# Editing a minibinder against phage tail assembly chaperone G

The target was phage tail assembly chaperone G from Carnobacterium divergens, possibly a single domain of the protein.

Target sequence: MPKPLELTLIDSEGNKNHFKQERVPMRKMIEALQLQDEFEMGLIQTNVDGVTKKLEFVAGCFDDSRVTAESIIEGLDAREFKSKIQNIISNVMGMDDADPKEQEN

The site comprised an acidic helical stretch including target D37, E38, E40 and M41, the loop from G42 to T46, and helical N47, D49 and K53 beyond it. The binder was a helical protein of 94 residues.

Starting binder: SVIEVLKKLLGLVDNPSFIEEFIKVNKDGGGMNIFAVLRQVRKENPGVDELNKKIKKKNAEISAADEKDKPKLKKELKELWKKYLREAIKVLEQ

Folding the sequences together gives this model.
């Protein structure tokens, strides 16, 4: 069984909310590849637009409606963008760590 | 056809909706994969690939520029897009 997508966001009241997404349909993989194509083509004009599109994509992977681009903007530490947001995108494109049993310490 | 879609996009370069329409073509295309065709054109035609690189560099220049300089840079970006689409169409018509 694939590892679920996980995201932890701090809401406006300071509460930590943990979200899990168990199943991610192939449509999301196709959407991630299309987003990558947009970057490749030069259709993403600014860094802000690029980050925004990535956050919108990730939010759309979660069924929980509390996960939105805005809730991620406000509730995720910016230093975790690469480790959380870009990691989710890579996993959905099929670049996941499918065999964690091959651990390196 | 791919050529007809690209000619439509070429006619839209000066329109504010150009980027949105270009992205929409990929999402709505079904059996017509415009981005895959353009990727192959760039792979086989270094001049088209270089125009694509200039477009991406121009995007970065616009993002970093002072507001007073952006209108000129945006005009240059539009001309790069026109050149890119014209060259891709020319290649495909052969």
């Amino acid at each position: 069984m694939p590892k679920p997508l996980e995201l932890t966001l701090i809401d406006s009241e300071g509460n930590k909310n943990h979200f899990k997404q168990e199943r991610v349909p192939m449509r999301k993989m196709i959407e991630a590849l299309q987003l990558q194509d947009e970057f490749e083509m030069g259709l993403i004009q600014t860094n802000v637009d690029g980050v925004t599109k990535k956050l919108e994509f990730v939010a759309g992977c979660f069924d929980d409606s509390r996960v939105t681009a805005e809730s991620i903007i406000e509730g995720l530490d910016a230093r975790e963008f690469k480790s959380k947001i870009q990691n989710i995108i890579s996993n959905v494109m099929g670049m996941d760590d499918a065999d964690p049993k091959e651990q390196e310490n | 056809s791919v050529i007809e879609v690209l000619k439509k996009l070429l006619g839209l370069v000066d329109n504010p909706s150009f980027i949105e329409e270009f992205i929409k073509v990929n999402k709505d295309g079904g059996g017509m994969n415009i981005f895959a065709v353009l990727r192959q054109v760039r792979k086989e035609n270094p001049g088209v690939d270089e125009l694509n690189k200039k477009i991406k560099k121009k995007n970065a220049e616009i993002s970093a520029a002072d507001e007073k300089d952006k209108p000129k840079l945006k005009k240059e970006l539009k001309e790069l897009w026109k050149k890119y689409l014209r060259e891709a169409i020319k290649v495909l018509e052969q």

All structures and binding outcomes were computational estimates, and none was measured. Edits always refer to the binder, and target residues are identified as such.

## Step 1: F22A and K56R

In helix 2, F22 rested against target M41 and L43. In helix 4, K56 hydrogen-bonded to the target's E40 backbone and lay against its G42. Predicted binding held, and the starting design was retained.

A22 still reached target L43, while R56 only grazed the site. New contacts, from N52 to the target's E40 backbone and from W81 to its M41, may have offset the losses.

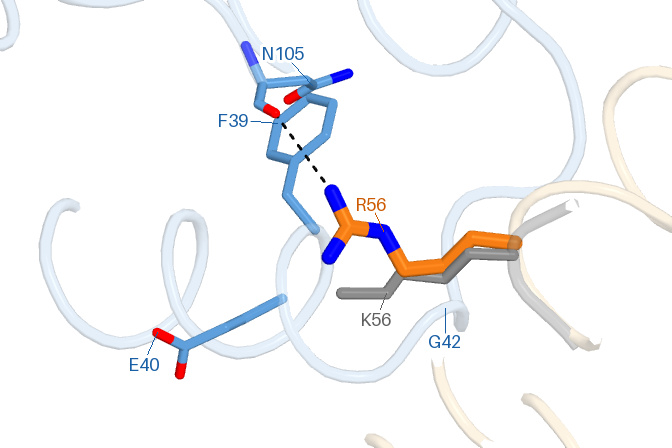
K56R near target F39, E40 and G42, with the old side chain gray, the new one orange and target residues blue. The close-ups each come from a single predicted structure, whose polar contacts are dashed; some don't hold up in repeat predictions, and the text doesn't count them.

## Step 2: N26V, K27R and S63D

N26 and K27 in helix 2 brushed target Q34, and also its D37 and E38 respectively. S63 in helix 4 skimmed target T46 and N47. The modelled grip tightened, and all three edits were carried forward.

R27 lay against target Q34 and formed a salt bridge with its E38. D63 met target T46 and hydrogen-bonded to the N47 backbone, while V26 made no lasting contact. Firmer polar contacts at both ends of the site probably helped, though no edit was isolated.

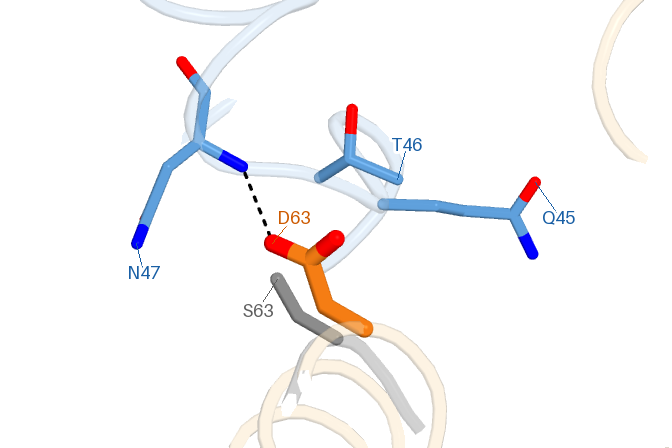
S63D beside target Q45, T46 and N47.

## Step 3: I19M, F22Y and L77I

In helix 2, I19 contacted target L43 and Q45, and F22 contacted that same leucine. L77 in helix 5 grazed target Q45. These edits brought a steep predicted decline from the best design so far and were dropped.

No reliable complex emerged. A more flexible methionine and an added hydroxyl may have disturbed the greasy surface around target L43.

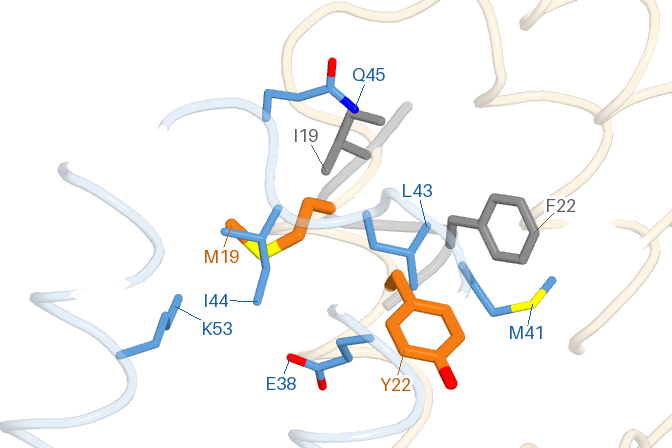
I19M and F22Y around target M41, L43 and Q45.

## Step 4: N52F and Y84F

N52 in helix 4 hydrogen-bonded to the backbone of target M41, and Y84 in helix 5 leaned on the same residue. In predicted binding, the pair was a long way behind the best design so far and was discarded.

The binder could not be placed with confidence. Phenylalanine at 52 cannot form a side-chain hydrogen bond, a plausible cost, although Y84F could also have contributed.

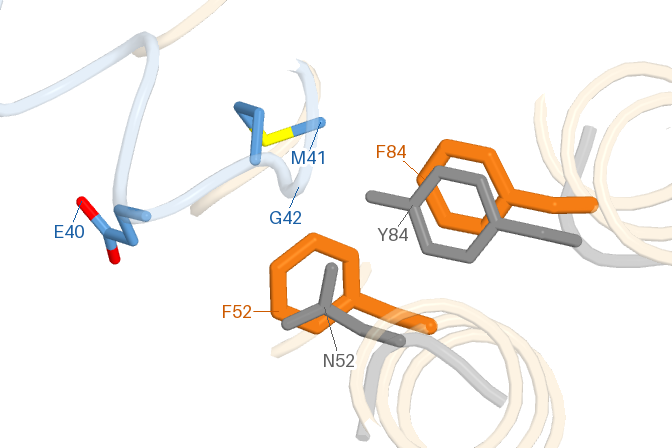
N52F and Y84F near target E40, M41 and G42.

## Step 5: F35Q, L38A and D63I

In helix 3, F35 covered target D37 and M41, and L38 also met that methionine. D63 held target T46 and the N47 backbone. The model suggested that these edits left affinity far lower, so none was kept.

The binding geometry was uncertain. The edits probably stripped nonpolar cover from target M41 while also removing a hydrogen-bond acceptor at 63.

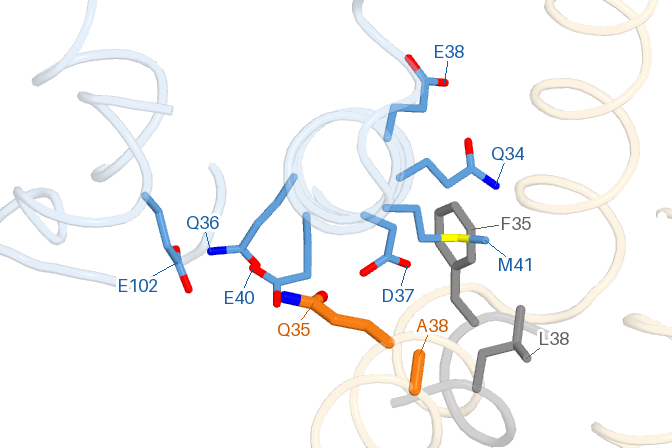
F35Q and L38A near target D37, E38 and M41.

## Step 6: R27T, D63N and Y84F

R27 engaged target Q34 and E38, D63 engaged target T46 and N47, and Y84 touched target M41. The variant showed poorer predicted binding and was set aside.

T27 lost the salt bridge. N63 stayed against target T46 but hydrogen-bonded to the Q45 backbone instead, and binder N59 lost its contact with target Q45. F84 still met target M41, so the changed polar contacts seemed the likelier cause.

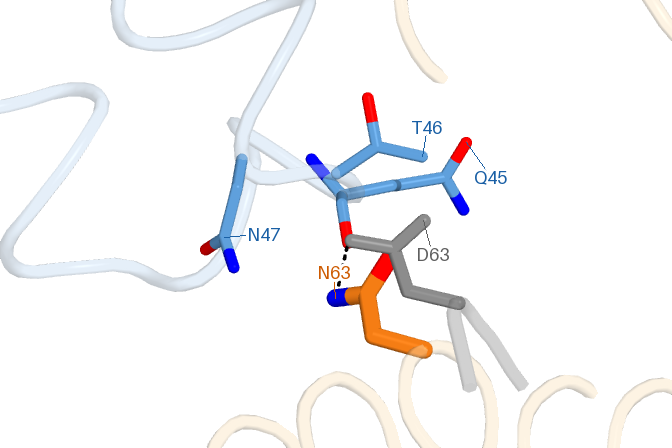
D63N beside target Q45, T46 and N47.

## Step 7: F22Y and I23V

These helix 2 neighbours both touched target L43, and I23 also reached target E38. Computed binding worsened sharply, and the pair was rejected.

No dependable arrangement was found. F22Y had now appeared in two such variants, suggesting a poorly accommodated hydroxyl, but it was never tried alone and valine also shortened the reach of position 23.

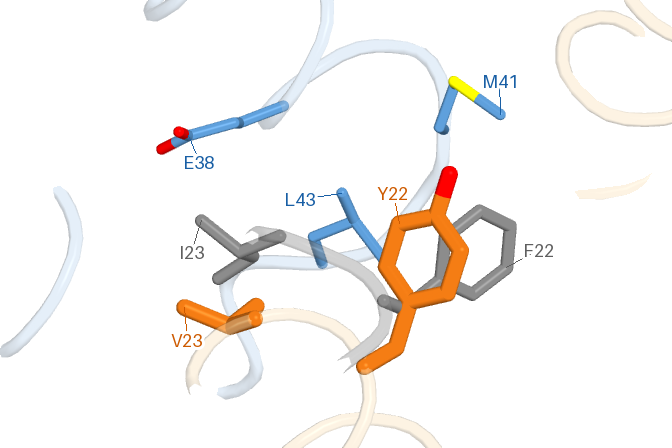
I23V and F22Y near target E38, M41 and L43.

## Step 8: K8Y and F35I

K8 in helix 1 had no persistent target contact, while F35 lay over target D37 and M41. The predicted grip tightened, making this the best design so far.

I35 preserved those contacts, and Y8 stayed clear of the interface. R27 now sat near target K53, a like charge. Isoleucine may have fitted more comfortably than the ring, but the contacts did not explain the gain or separate the edits.

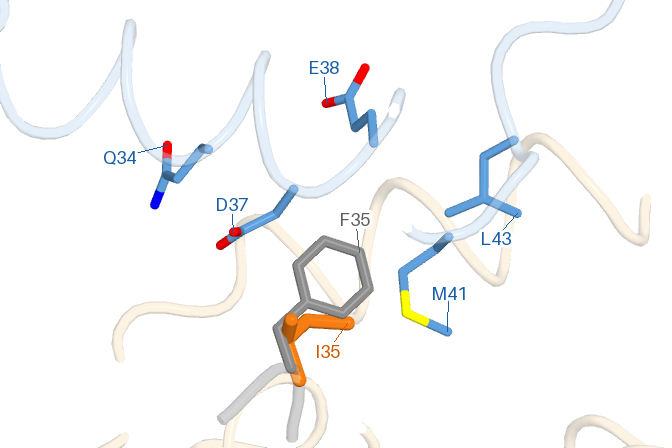
F35I beside target D37, E38 and M41.

## Step 9: R27L, L38A and R39Y

R27 paired with target E38, close to its Q34 and K53. In helix 3, L38 touched target M41 and R39 formed salt bridges with target D37 and E40. The edits produced a large drop in computed binding and were abandoned.

The model settled on no trustworthy placement. Removing positive charge opposite an acidic helix was probably costly, as may have been the smaller side chain at 38.

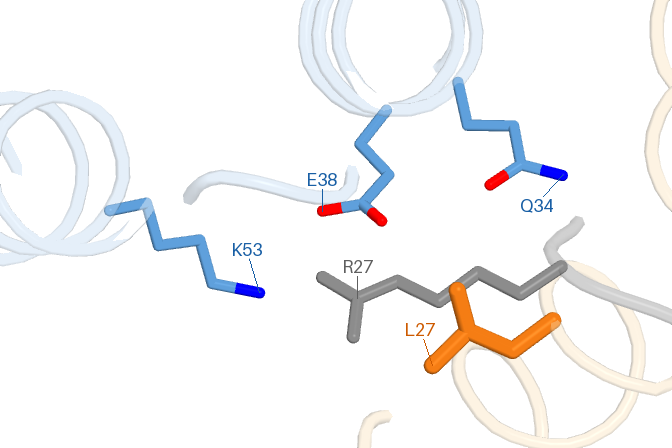
R27L near target Q34, E38 and K53, with the variant overlaid on the earlier design's pose.

## Step 10: N52H and P71A

N52 now only skimmed target E40 and M41, and P71 in helix 5 made no regular contact. Relative to the best design so far, this was a predicted step backward and was not kept.

H52 hydrogen-bonded to the target's E40 backbone, and A71 remained off the interface. However, R42 no longer nestled against target E40, nor K56 against target G42. The ring may have gained its bond at its neighbours' expense.

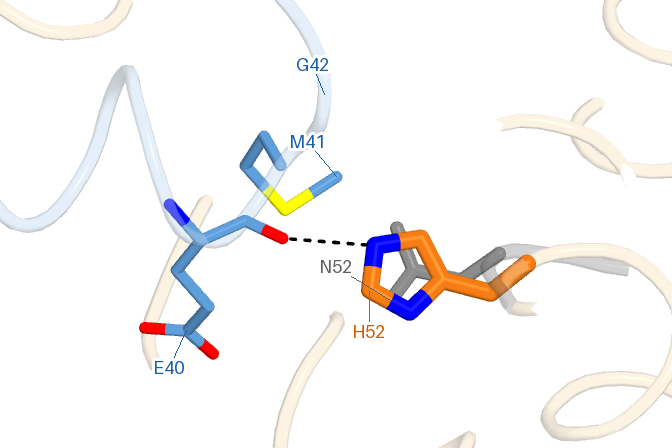
N52H beside target E40, M41 and G42.

## Step 11: I23K, R39K and N59S

I23 touched target E38 and L43, and R39 bridged target D37 and E40. N59 in helix 4 hydrogen-bonded to the target's G42 backbone and rested on its Q45. Modelled affinity ended up much lower, and the variant was discarded.

K23 kept the isoleucine's contacts and added a salt bridge to target D49, near target K53. K39 paired only with target D37, and S59 hardly reached the loop. The losses at 39 and 59 were the likelier explanation.

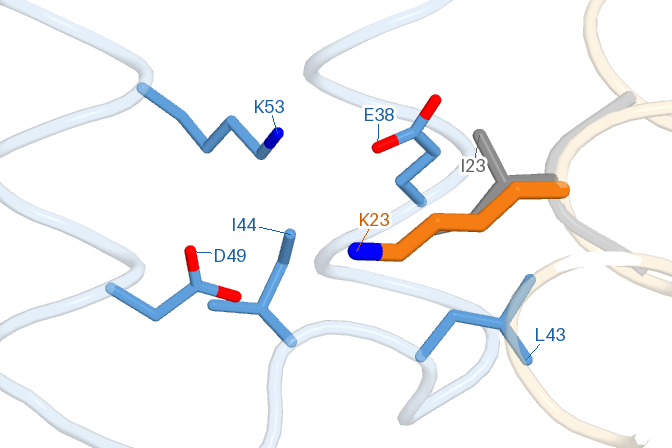
I23K among target E38, L43, D49 and K53.

## Step 12: I19N, N59Q and W81E

I19 and helix 5's W81 flanked target L43. I19 and N59 both met target Q45, and N59 bonded to the target's G42 backbone. The variant showed far poorer predicted binding and was dropped.

Its placement was unresolved. Polar and charged groups would make poor surroundings for a leucine, and the longer glutamine may have misaligned the backbone bond.

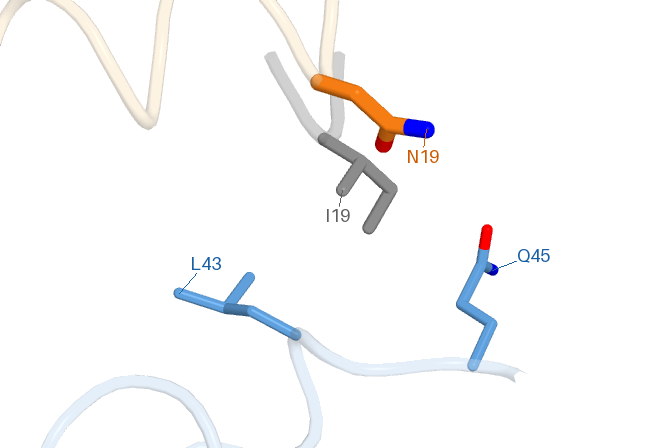
I19N near target L43 and Q45, with the variant superimposed on the earlier design's pose.

## Step 13: L38Y, I55F and L77V

L38 contacted target M41, while I55 in helix 4 and L77 only brushed target G42 and Q45 respectively. Predicted binding deteriorated greatly, so nothing was carried forward.

No convincing complex formed in the model. The added aromatic rings may have crowded the space around target M41 and G42 or disturbed the binder's own helices.

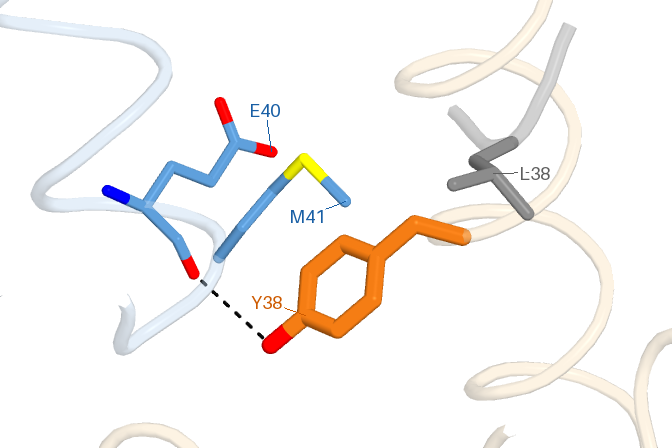
L38Y beside target E40 and M41.

## Step 14: F22L and R27S

F22 lay against target L43, and R27 held target Q34 and E38. The computed grip loosened substantially, and the best design so far stood.

L22 still touched target L43, and V26 joined it, but S27 lost the salt bridge. I23 came away from target E38 and L43, and Y84 from target M41. Since alanine at 22 had been tolerated in step 1, losing the arginine was the stronger suspect.

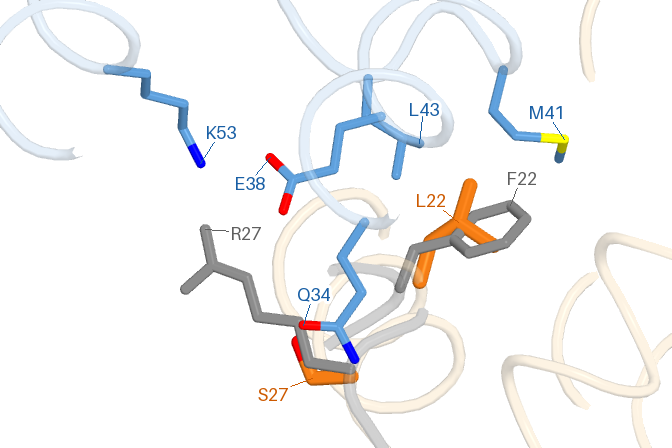
R27S and F22L near target Q34, E38 and L43.

## Step 15: I23E, I35N and N52K

I23 met target E38 and L43, I35 met target D37 and M41, and N52 lightly touched target E40 and M41. The result was a severe decline in predicted binding, and the edits were rejected.

The model gave no credible docking. Glutamate at 23 would probably be repelled by target E38 and D49, while asparagine at 35 would offer target M41 little nonpolar surface.

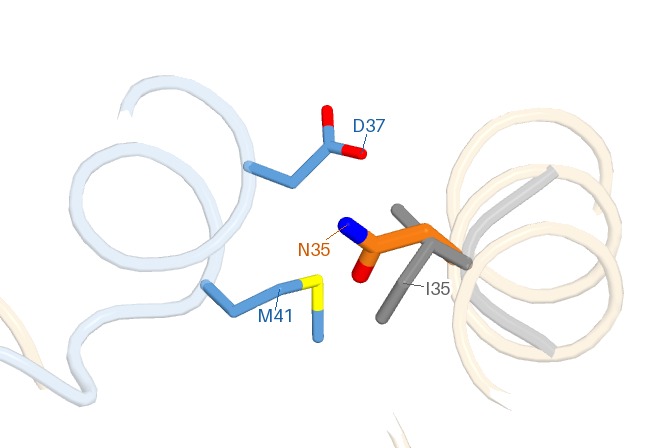
I35N near target D37 and M41, with the variant placed on the earlier design's pose.

## Step 16: I19K and F22L

Both original residues contacted target L43, with I19 also reaching target Q45. In modelled binding, the pair fell far behind the best design so far and was not retained.

The binder's position was again uncertain. A charge beside the leucine may have been unfavorable, although every replacement of I19, even methionine, had come with other edits.

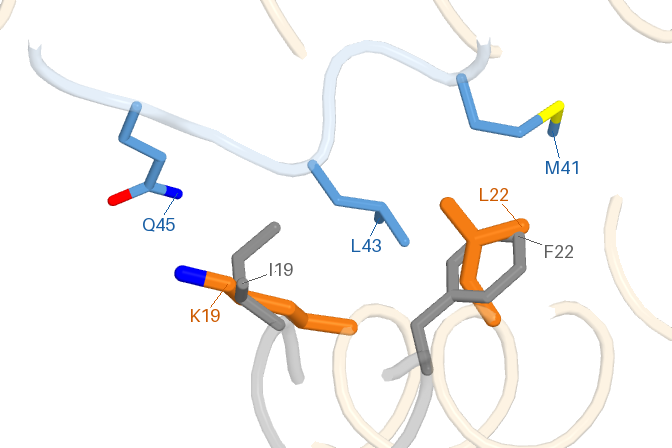
I19K and F22L around target M41, L43 and Q45.

## Step 17: I23K and D28S

I23 rested on target E38 and L43, while D28, in a binder loop, had no stable target contact. The model suggested higher affinity, and this became the best design so far.

K23 preserved both contacts and formed a salt bridge with target D49, despite nearby target K53. R27 no longer sat close to that lysine, and K56 gained contact with target E40. The new charge pair probably helped, with R39 and N59 intact unlike in step 11. S28 made no lasting contact, but removing an acid may also have suited this acidic target.

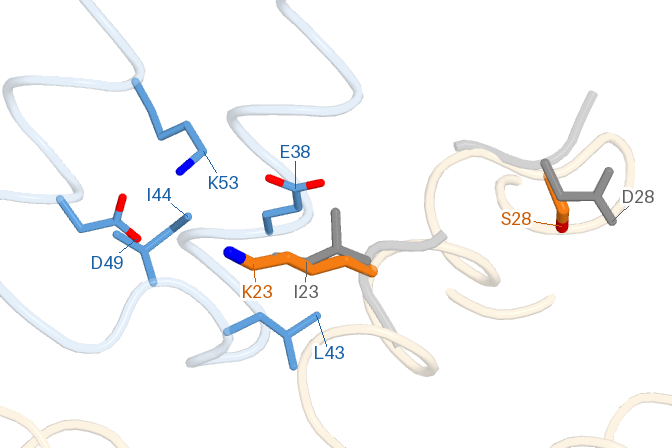
I23K and D28S, with target E38, L43, D49 and K53.

## Step 18: K23R and K56P

K23 touched target E38 and L43 and paired with its D49. K56 lay against target E40 and G42, hydrogen-bonding to the former's backbone. The variant showed much poorer computed binding and was discarded.

R23 kept target L43 but lost E38 and D49, pressing instead against the target's like-charged K53. P56 retained only target G42, and R27 slipped off target Q34. Either the misplaced charge or proline, which cannot donate a hydrogen bond and strains helices, could have been responsible.

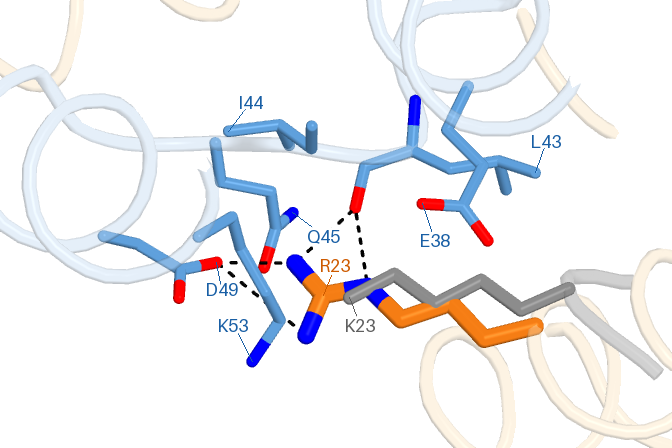
K23R among target E38, L43, D49 and K53.

## The best design

The step 17 design was best overall, with a confidently modelled interface and far better predicted binding than the start. It carried K8Y, I23K, N26V, K27R, D28S, F35I and S63D.

Final binder: SVIEVLKYLLGLVDNPSFIEEFKKVVRSGGGMNIIAVLRQVRKENPGVDELNKKIKKKNAEIDAADEKDKPKLKKELKELWKKYLREAIKVLEQ

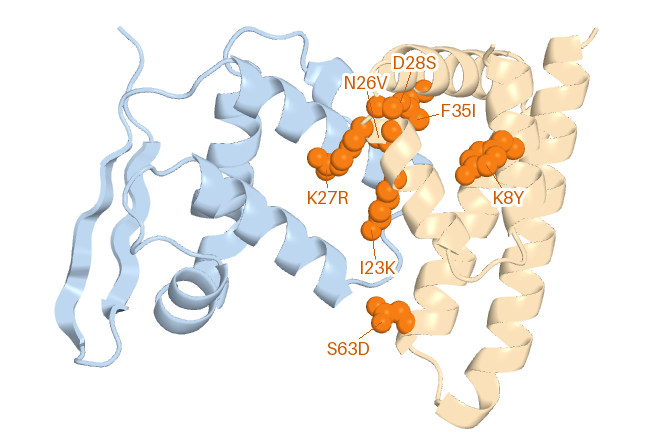
The final complex, with the target pale blue, the binder pale orange and side chains differing from the start as orange spheres.

## What the target wants

The predictions favored nonpolar cover for target M41 and L43. Binder I35, L38 and Y84 served the methionine, and I19, F22, W81 and the stem of K23 served the leucine. Around this centre, they favored long, positive binder side chains: K23 for target D49, R27 for target E38, R39 for target D37 and E40, and R42 for target E40. They also favored polar groups in helix 4 that reach the target's backbone, with N52 and K56 at target E40, N59 at target G42 and D63 at target N47.

The predictions disfavored variants that made positions 19, 35 or 81 polar, resized L38, put tyrosine at 22, removed the arginines at 27 or 39, or placed proline at 56. At position 23, lysine fared well with R39 and N59 preserved, while variants with valine, glutamate or arginine did not. Because edits always came in groups, these preferences remain inferences from combinations.